Scientist: The target is an ACT domain-containing protein from Planctomycetota: MRIVKQLAVFLENQPGALLRVTEDLAKNSINILALAVSDTVDHAVVRLVVDEPKKATHLLGEAGVLVVENDLVEVNVANDPGQLTRICKTLETIGSNIEYAYGSAPKDGNSLIYLRIKDAESVLEKLKNEDF

The starting nanobody is: QVQLQESGGGLVQPGGSLRLSCAASGDDFDDYYTGWYRQAPGHQRELVAVKSPDDSEGYTESVKGRFTISRDNARKMVYLQMNSLKPEDTAVYYCNAMKDGGARPSGGAKDYWGQGTQVTVSS

Structure prediction before any mutation:
Amino acid sequence: MRIVKQLAVFLENQPGALLRVTEDLAKNSINILALAVSDTVDHAVVRLVVDEPKKATHLLGEAGVLVVENDLVEVNVANDPGQLTRICKTLETIGSNIEYAYGSAPKDGNSLIYLRIKDAESVLEKLKNEDF
Amino acid sequence: QVQLQESGGGLVQPGGSLRLSCAASGDDFDDYYTGWYRQAPGHQRELVAVKSPDDSEGYTESVKGRFTISRDNARKMVYLQMNSLKPEDTAVYYCNAMKDGGARPSGGAKDYWGQGTQVTVSS
Repeated sequence: MRIVKQLAVFLENQPGALLRVTEDLAKNSINILALAVSDTVDHAVVRLVVDEPKKATHLLGEAGVLVVENDLVEVNVANDPGQLTRICKTLETIGSNIEYAYGSAPKDGNSLIYLRIKDAESVLEKLKNEDF
Repeated sequence: QVQLQESGGGLVQPGGSLRLSCAASGDDFDDYYTGWYRQAPGHQRELVAVKSPDDSEGYTESVKGRFTISRDNARKMVYLQMNSLKPEDTAVYYCNAMKDGGARPSGGAKDYWGQGTQVTVSS
């Protein structure tokens, strides 16, 4: 497991805004590994994990898209019912809260799960002591 | 609960500078997105600048290179330094704080807003 960059993309709540972002990434051969969308009153916030985060941030910034970065904890877990439960129990024990989580369907029977956690570097050290 | 209060607005000539301040009170806000929005008469409120909890910042195209957002978590302050001001920057400026946790079971607070501060750029 490791810390990865999330792109938080602020889009106006208008048709086609997400399409333009995804088209720009595809034209530049940047894969979206996971995404999640949340609305606010005035904007949609699109959360992206991509394979080339520095390139994506630069590309979207040059296109006039407002992008900021966050840290996520990436966890590779076997795709079976008990694995997410182990992660949640460890976080409860150390008193950490998951602000949100989302996943991708990676290959070979494993899932990549992306966790937004306060104080992620400290949490990562504790999670590395567990076999995931 | 976060309460926000803006200050530092005023009348300024084109090419001038202003620094907006936003004082936060209530809960700690170090895990919030903080930002500045503006609304001109007859327009929708638009996002100007945002600072992530992880200290990344972004700007709308019309203010890039002229405006700088900053925050001081210890003092619970957010700032917007506005340089090279233009008449089209005339608006009411609002401080915003958004907790990044909209899927939380408690339904956690989404957005908090100040009452706004007027910026007028005119000769």

Where do they meet?

Colleague: All structures and outcomes here are computed predictions, not measurements. Numbering is sequential along each chain, without an antibody scheme.

The site is mostly strands. Binder Tyr33, Leu47, Val50 and Met98 cover a hydrophobic patch including target Phe10, Val45, Leu66 and Val68, while CDR2 hydrogen-bonds to the target's backbone. Binder Asp30, Asp54 and Asp100 form salt bridges with target Lys118, Arg116 and Arg47, respectively.

Scientist: What does Ser56→Glu/Tyr59→Met do in CDR2?

Colleague: It is predicted to bind far more weakly. Ser56 packed against target Val68 and Glu69 and bonded to the latter's backbone; Tyr59 only grazed target Leu66. The variant cannot be placed reliably, but glutamate beside Glu69 could be repelled.

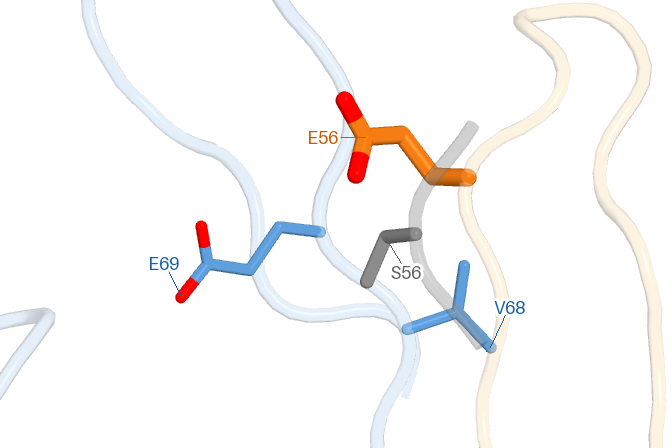
Ser56→Glu, with the old side chain gray, the new one orange, and target Val68 and Glu69 blue. Here and below, any dashes link polar atoms that lie close in one sampled model; the text goes by what most predictions agree on, which may be fewer bonds.

Scientist: And Tyr33→His/Asp54→Phe, in CDR1 and CDR2?

Colleague: A large predicted loss, with no dependable pose. Tyr33 covered target Ala8, Phe10 and Val68 and hydrogen-bonded to Asn70. Histidine offers less surface, and phenylalanine cannot replace Asp54's salt bridge, so either edit could be responsible.

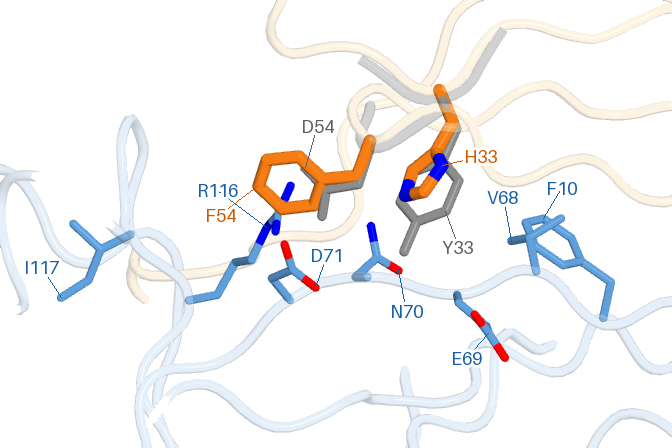
Tyr33→His/Asp54→Phe laid onto the earlier pose, near target Phe10, Asn70 and Arg116.

Scientist: What about Ser52→Asn/Glu57→Phe in CDR2?

Colleague: It scores far below the starting design. Ser52 sat against target Val68 and bonded to Glu69's backbone, while binder Glu57 made little contact. Asparagine may be too large there, though the variant's placement is too uncertain to tell.

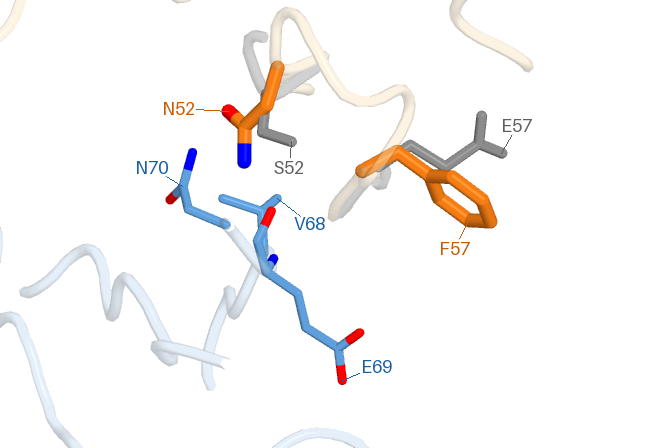
Ser52→Asn/Glu57→Phe laid onto the earlier pose, beside target Val68, Glu69 and Asn70.

Scientist: How does Asp30→Gln/Asp100→Ile fare, in CDR1 and CDR3?

Colleague: It is predicted to weaken binding greatly. The salt bridges to target Lys118 and Arg47 disappear, as does a hydrogen bond to target Tyr100. The pose shifts and isoleucine meets target Val45, apparently a poor exchange for paired charges.

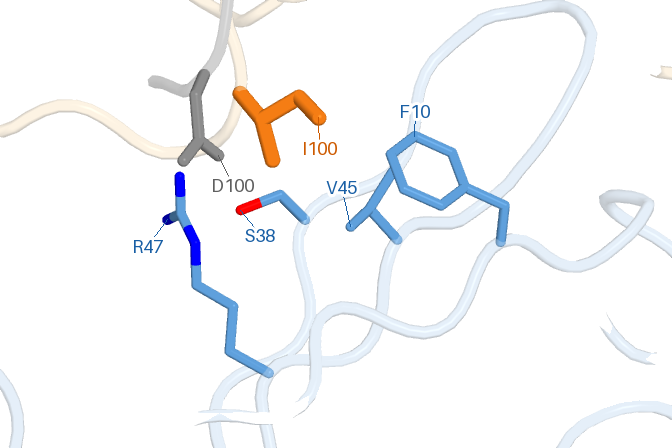
Asp100→Ile near target Val45 and Arg47, with the old binder laid onto the new pose.

Scientist: And Gly58→Ala/Gly108→Arg, in CDR2 and CDR3?

Colleague: This variant is predicted to bind more tightly and becomes the current lead. Where glycine only skimmed the surface, Ala58 rests on target Leu66, although binder Val50 loses that contact. Arg108 just brushes target Asp39, but binder Ala109 now pairs with Asp39's backbone. Either the added methyl or that pairing could help.

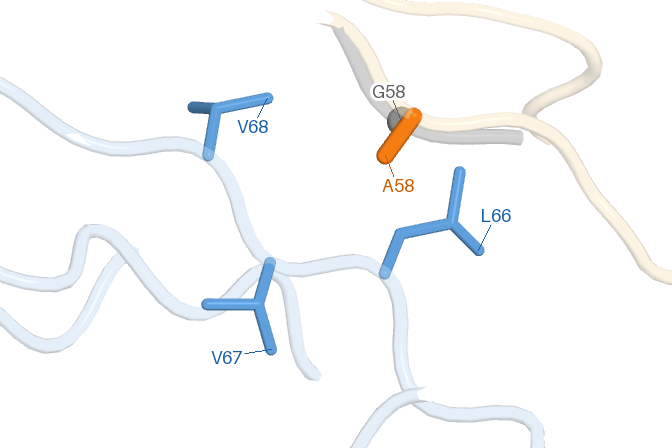
Gly58→Ala beside target Leu66, Val67 and Val68.

Scientist: From there, what does Asp54→Arg/Ser56→Arg do?

Colleague: It is predicted to bind much worse. Arg54 puts a positive charge against target Arg116, formerly a salt-bridge partner, and Arg56 approaches target Lys5. CDR2's hydrogen bonds to the target backbone vanish, Ser52's included, suggesting that repulsion and bulk dislodge the loop.

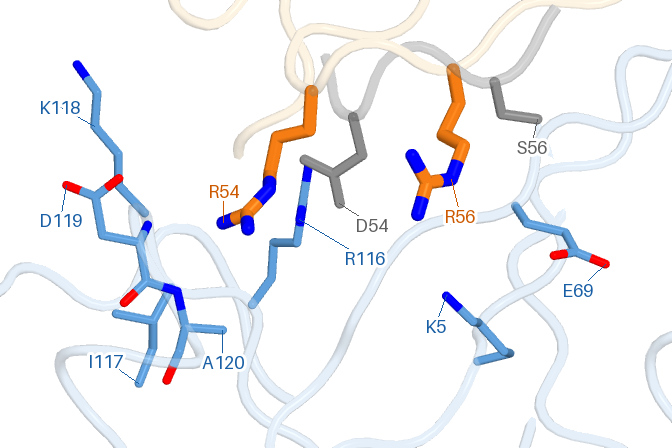
Asp54→Arg/Ser56→Arg with target Lys5, Glu69 and Arg116.

Scientist: What about Ala58→Phe/Ala109→Lys?

Colleague: That scores far below the current lead. The alanines touched target Leu66 and Asp39's backbone, respectively. A ring may not fit where a methyl did, but without a trustworthy pose, contacts cannot settle the cause.

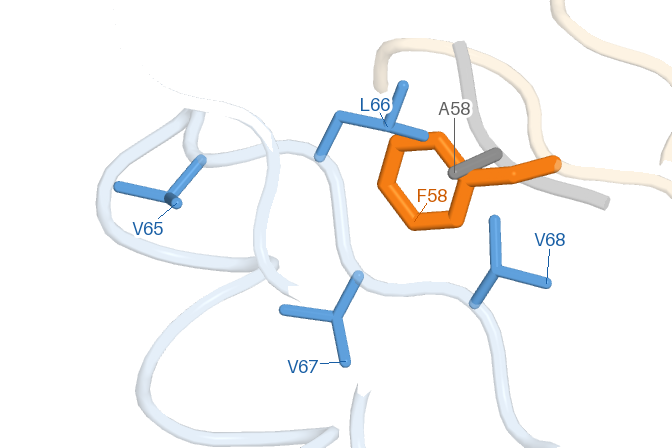
Ala58→Phe near target Leu66 and Val68.

Scientist: And Asp31→Leu/Ala109→Leu, in CDR1 and CDR3?

Colleague: A predicted gain, and both edits are carried forward. Asp31 sat near the like charge of target Glu99; leucine instead packs against Glu99 and Lys118. Leu109 keeps the backbone bond to target Asp39 and adds contact with Ser38 and Val45. Reduced repulsion and extra packing may both contribute.

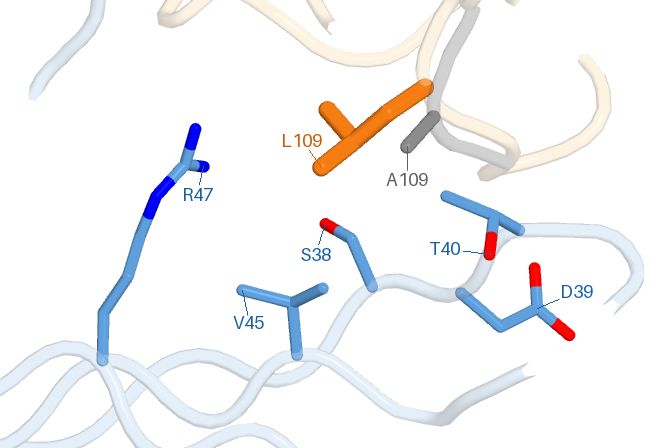
Ala109→Leu with target Ser38, Asp39 and Val45.

Scientist: What happens with Tyr33→Met/Gly107→His?

Colleague: It is predicted to bind more weakly. Met33 retains only target Phe10, giving up Ala8, Val68 and Asn70. In CDR3, His107 pairs with target Asp39's backbone, which glycine only grazed, but that seemingly cannot make up for tyrosine's broad ring and hydroxyl.

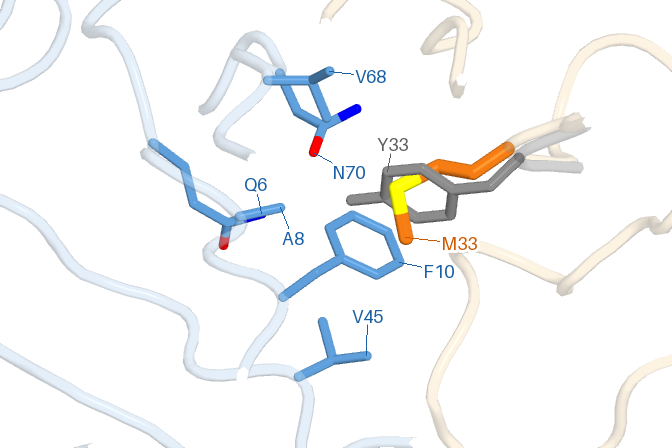
Tyr33→Met among target Ala8, Phe10, Val68 and Asn70.

Scientist: And Asp54→Tyr/Asp111→His?

Colleague: The predicted loss is large. In CDR3, His111 turns a glancing contact with target Thr40 into packing and a hydrogen bond. However, Tyr54 hardly reaches target Arg116 and drops the bond to Asp71's backbone. Losing that bond and the salt bridge probably dominates.

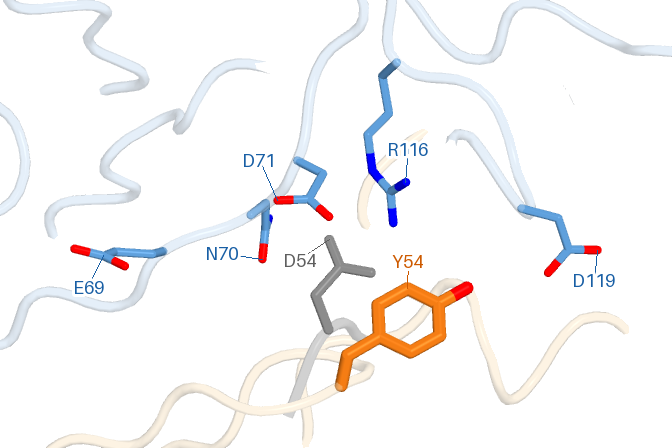
Asp54→Tyr near target Asn70, Asp71 and Arg116.

Scientist: How about Tyr33→Arg/Asp111→Asn?

Colleague: It is predicted to bind far worse, and no reliable pose emerges. Asp111 had little contact to lose, so I suspect the arginine, which brings charge to the largely hydrophobic patch under Tyr33.

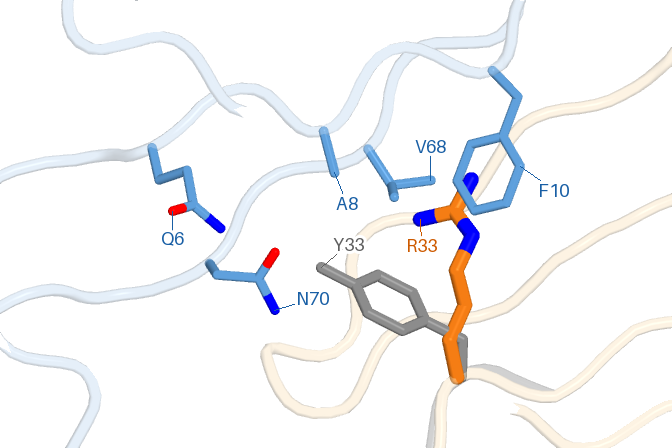
Tyr33→Arg laid onto the earlier pose, near target Ala8, Phe10 and Val68.

Scientist: What does Ala58→Asp/Tyr59→Lys do?

Colleague: It is predicted to weaken binding sharply. Both positions lose touch with target Leu66, and binder Ser56 loses its bond to target Glu69. Charged side chains are costly to strip of water and probably make poor neighbours for that leucine.

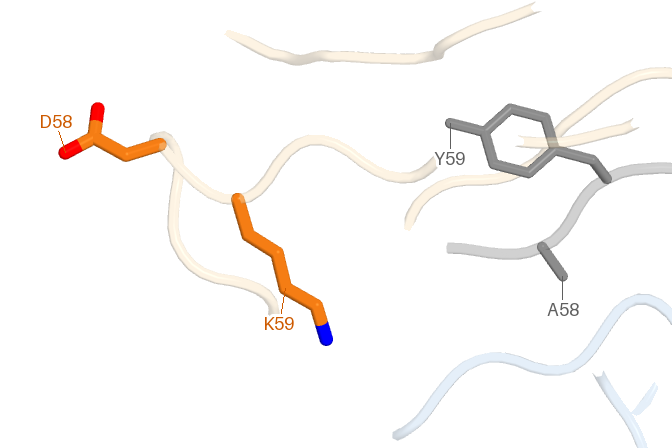
Ala58→Asp/Tyr59→Lys, with the old binder laid onto the new pose.

Scientist: And Gly102→Glu/Lys110→Glu in CDR3?

Colleague: This pair is predicted to strengthen binding and joins the current lead. Position 102 trades a backbone bond with target Glu99 for packing against target Tyr100. Position 110 has no persistent contact before or after, and binder Tyr33 loses target Phe10. The new packing may help, but the contacts explain this only partly.

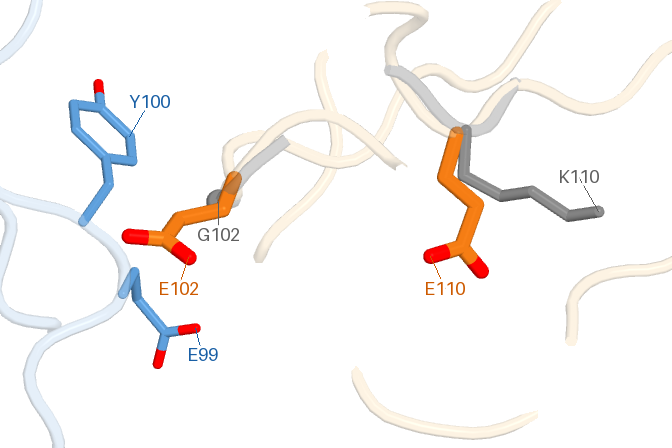
Gly102→Glu/Lys110→Glu with target Glu99 and Tyr100.

Scientist: What about Glu57→Gly/Gly107→Ile?

Colleague: It scores below the current lead. Position 57 stays marginal. Gly107, which in this lead pairs with target Asp39's backbone, gives way to an isoleucine whose backbone bonds to Ser38 instead. Binder Gly101 also loses its bond to target Arg47, so CDR3 may sit less comfortably.

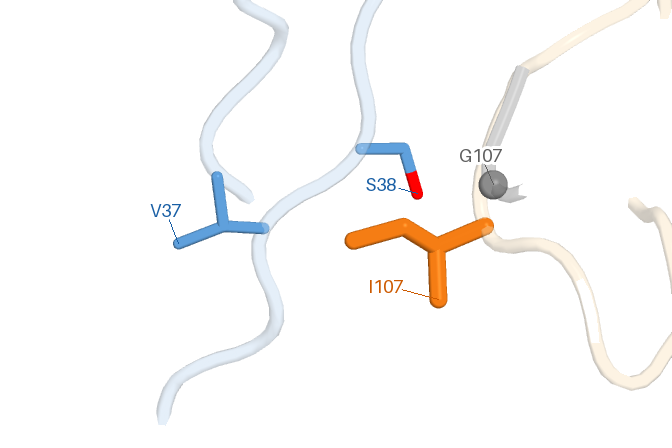
Gly107→Ile beside target Val37 and Ser38.

Scientist: And Asp100→Ile/Gly107→Ser?

Colleague: A predicted loss. Asp100 by now bridges both target Arg47 and Arg116 and hydrogen-bonds to target Tyr100; isoleucine offers only packing. Ser107 also switches from target Asp39 to Ser38. The lost charge pairing is a likely cause, though neither edit is isolated.

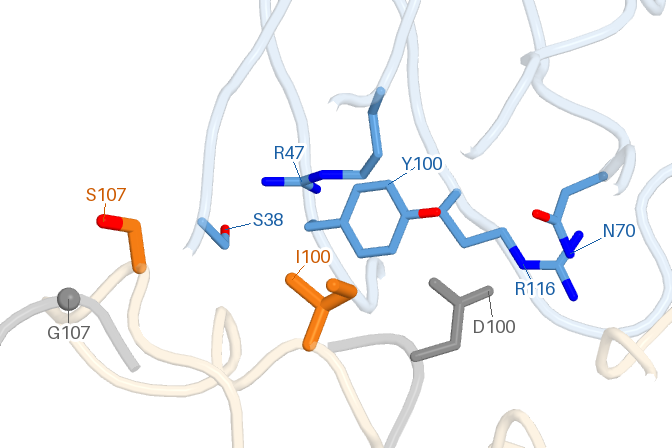
Asp100→Ile/Gly107→Ser with target Ser38, Arg47, Tyr100 and Arg116.

Scientist: Which design comes out best overall?

Colleague: The one carrying Asp31→Leu/Gly58→Ala/Gly102→Glu/Gly108→Arg/Ala109→Leu/Lys110→Glu. It is predicted to bind far more tightly than the start, with a confidently modelled interface. Its sequence is: QVQLQESGGGLVQPGGSLRLSCAASGDDFDLYYTGWYRQAPGHQRELVAVKSPDDSEAYTESVKGRFTISRDNARKMVYLQMNSLKPEDTAVYYCNAMKDGEARPSGRLEDYWGQGTQVTVSS

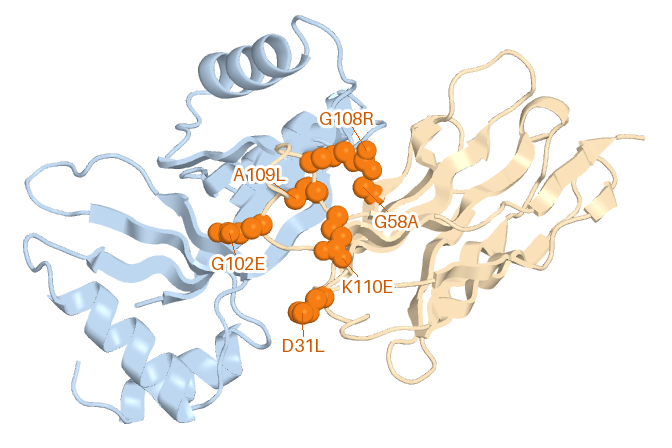
The final complex, with the target pale blue, the binder pale orange and side chains that differ from the start as orange spheres.

Scientist: So what does this target want from a binder?

Colleague: The predictions favor aspartates at binder positions 30, 54 and 100, facing target Lys118, Arg116 and Arg47. The hydrophobic patch suits binder Tyr33, Leu47, Val50 and Met98, with a small Ala58 against target Leu66. Compact, polar Ser52 and Ser56 bond to target Glu69's backbone, while framework Tyr37, Arg45 and Trp113 meet the target loop at Asp42 and His43.

In CDR3, they favor Gly107 and Leu109 pairing with target Asp39's backbone, Arg108 lying against target Thr40 and Val41, and Glu102 against target Tyr100. In CDR1, uncharged Leu31 appears preferable to an acid near target Glu99.

They argue against removing those three aspartates, replacing Tyr33 or Gly107, or putting bulk or charge at binder positions 52, 56 and 58. Because the edits come in pairs, each single-position preference remains an inference.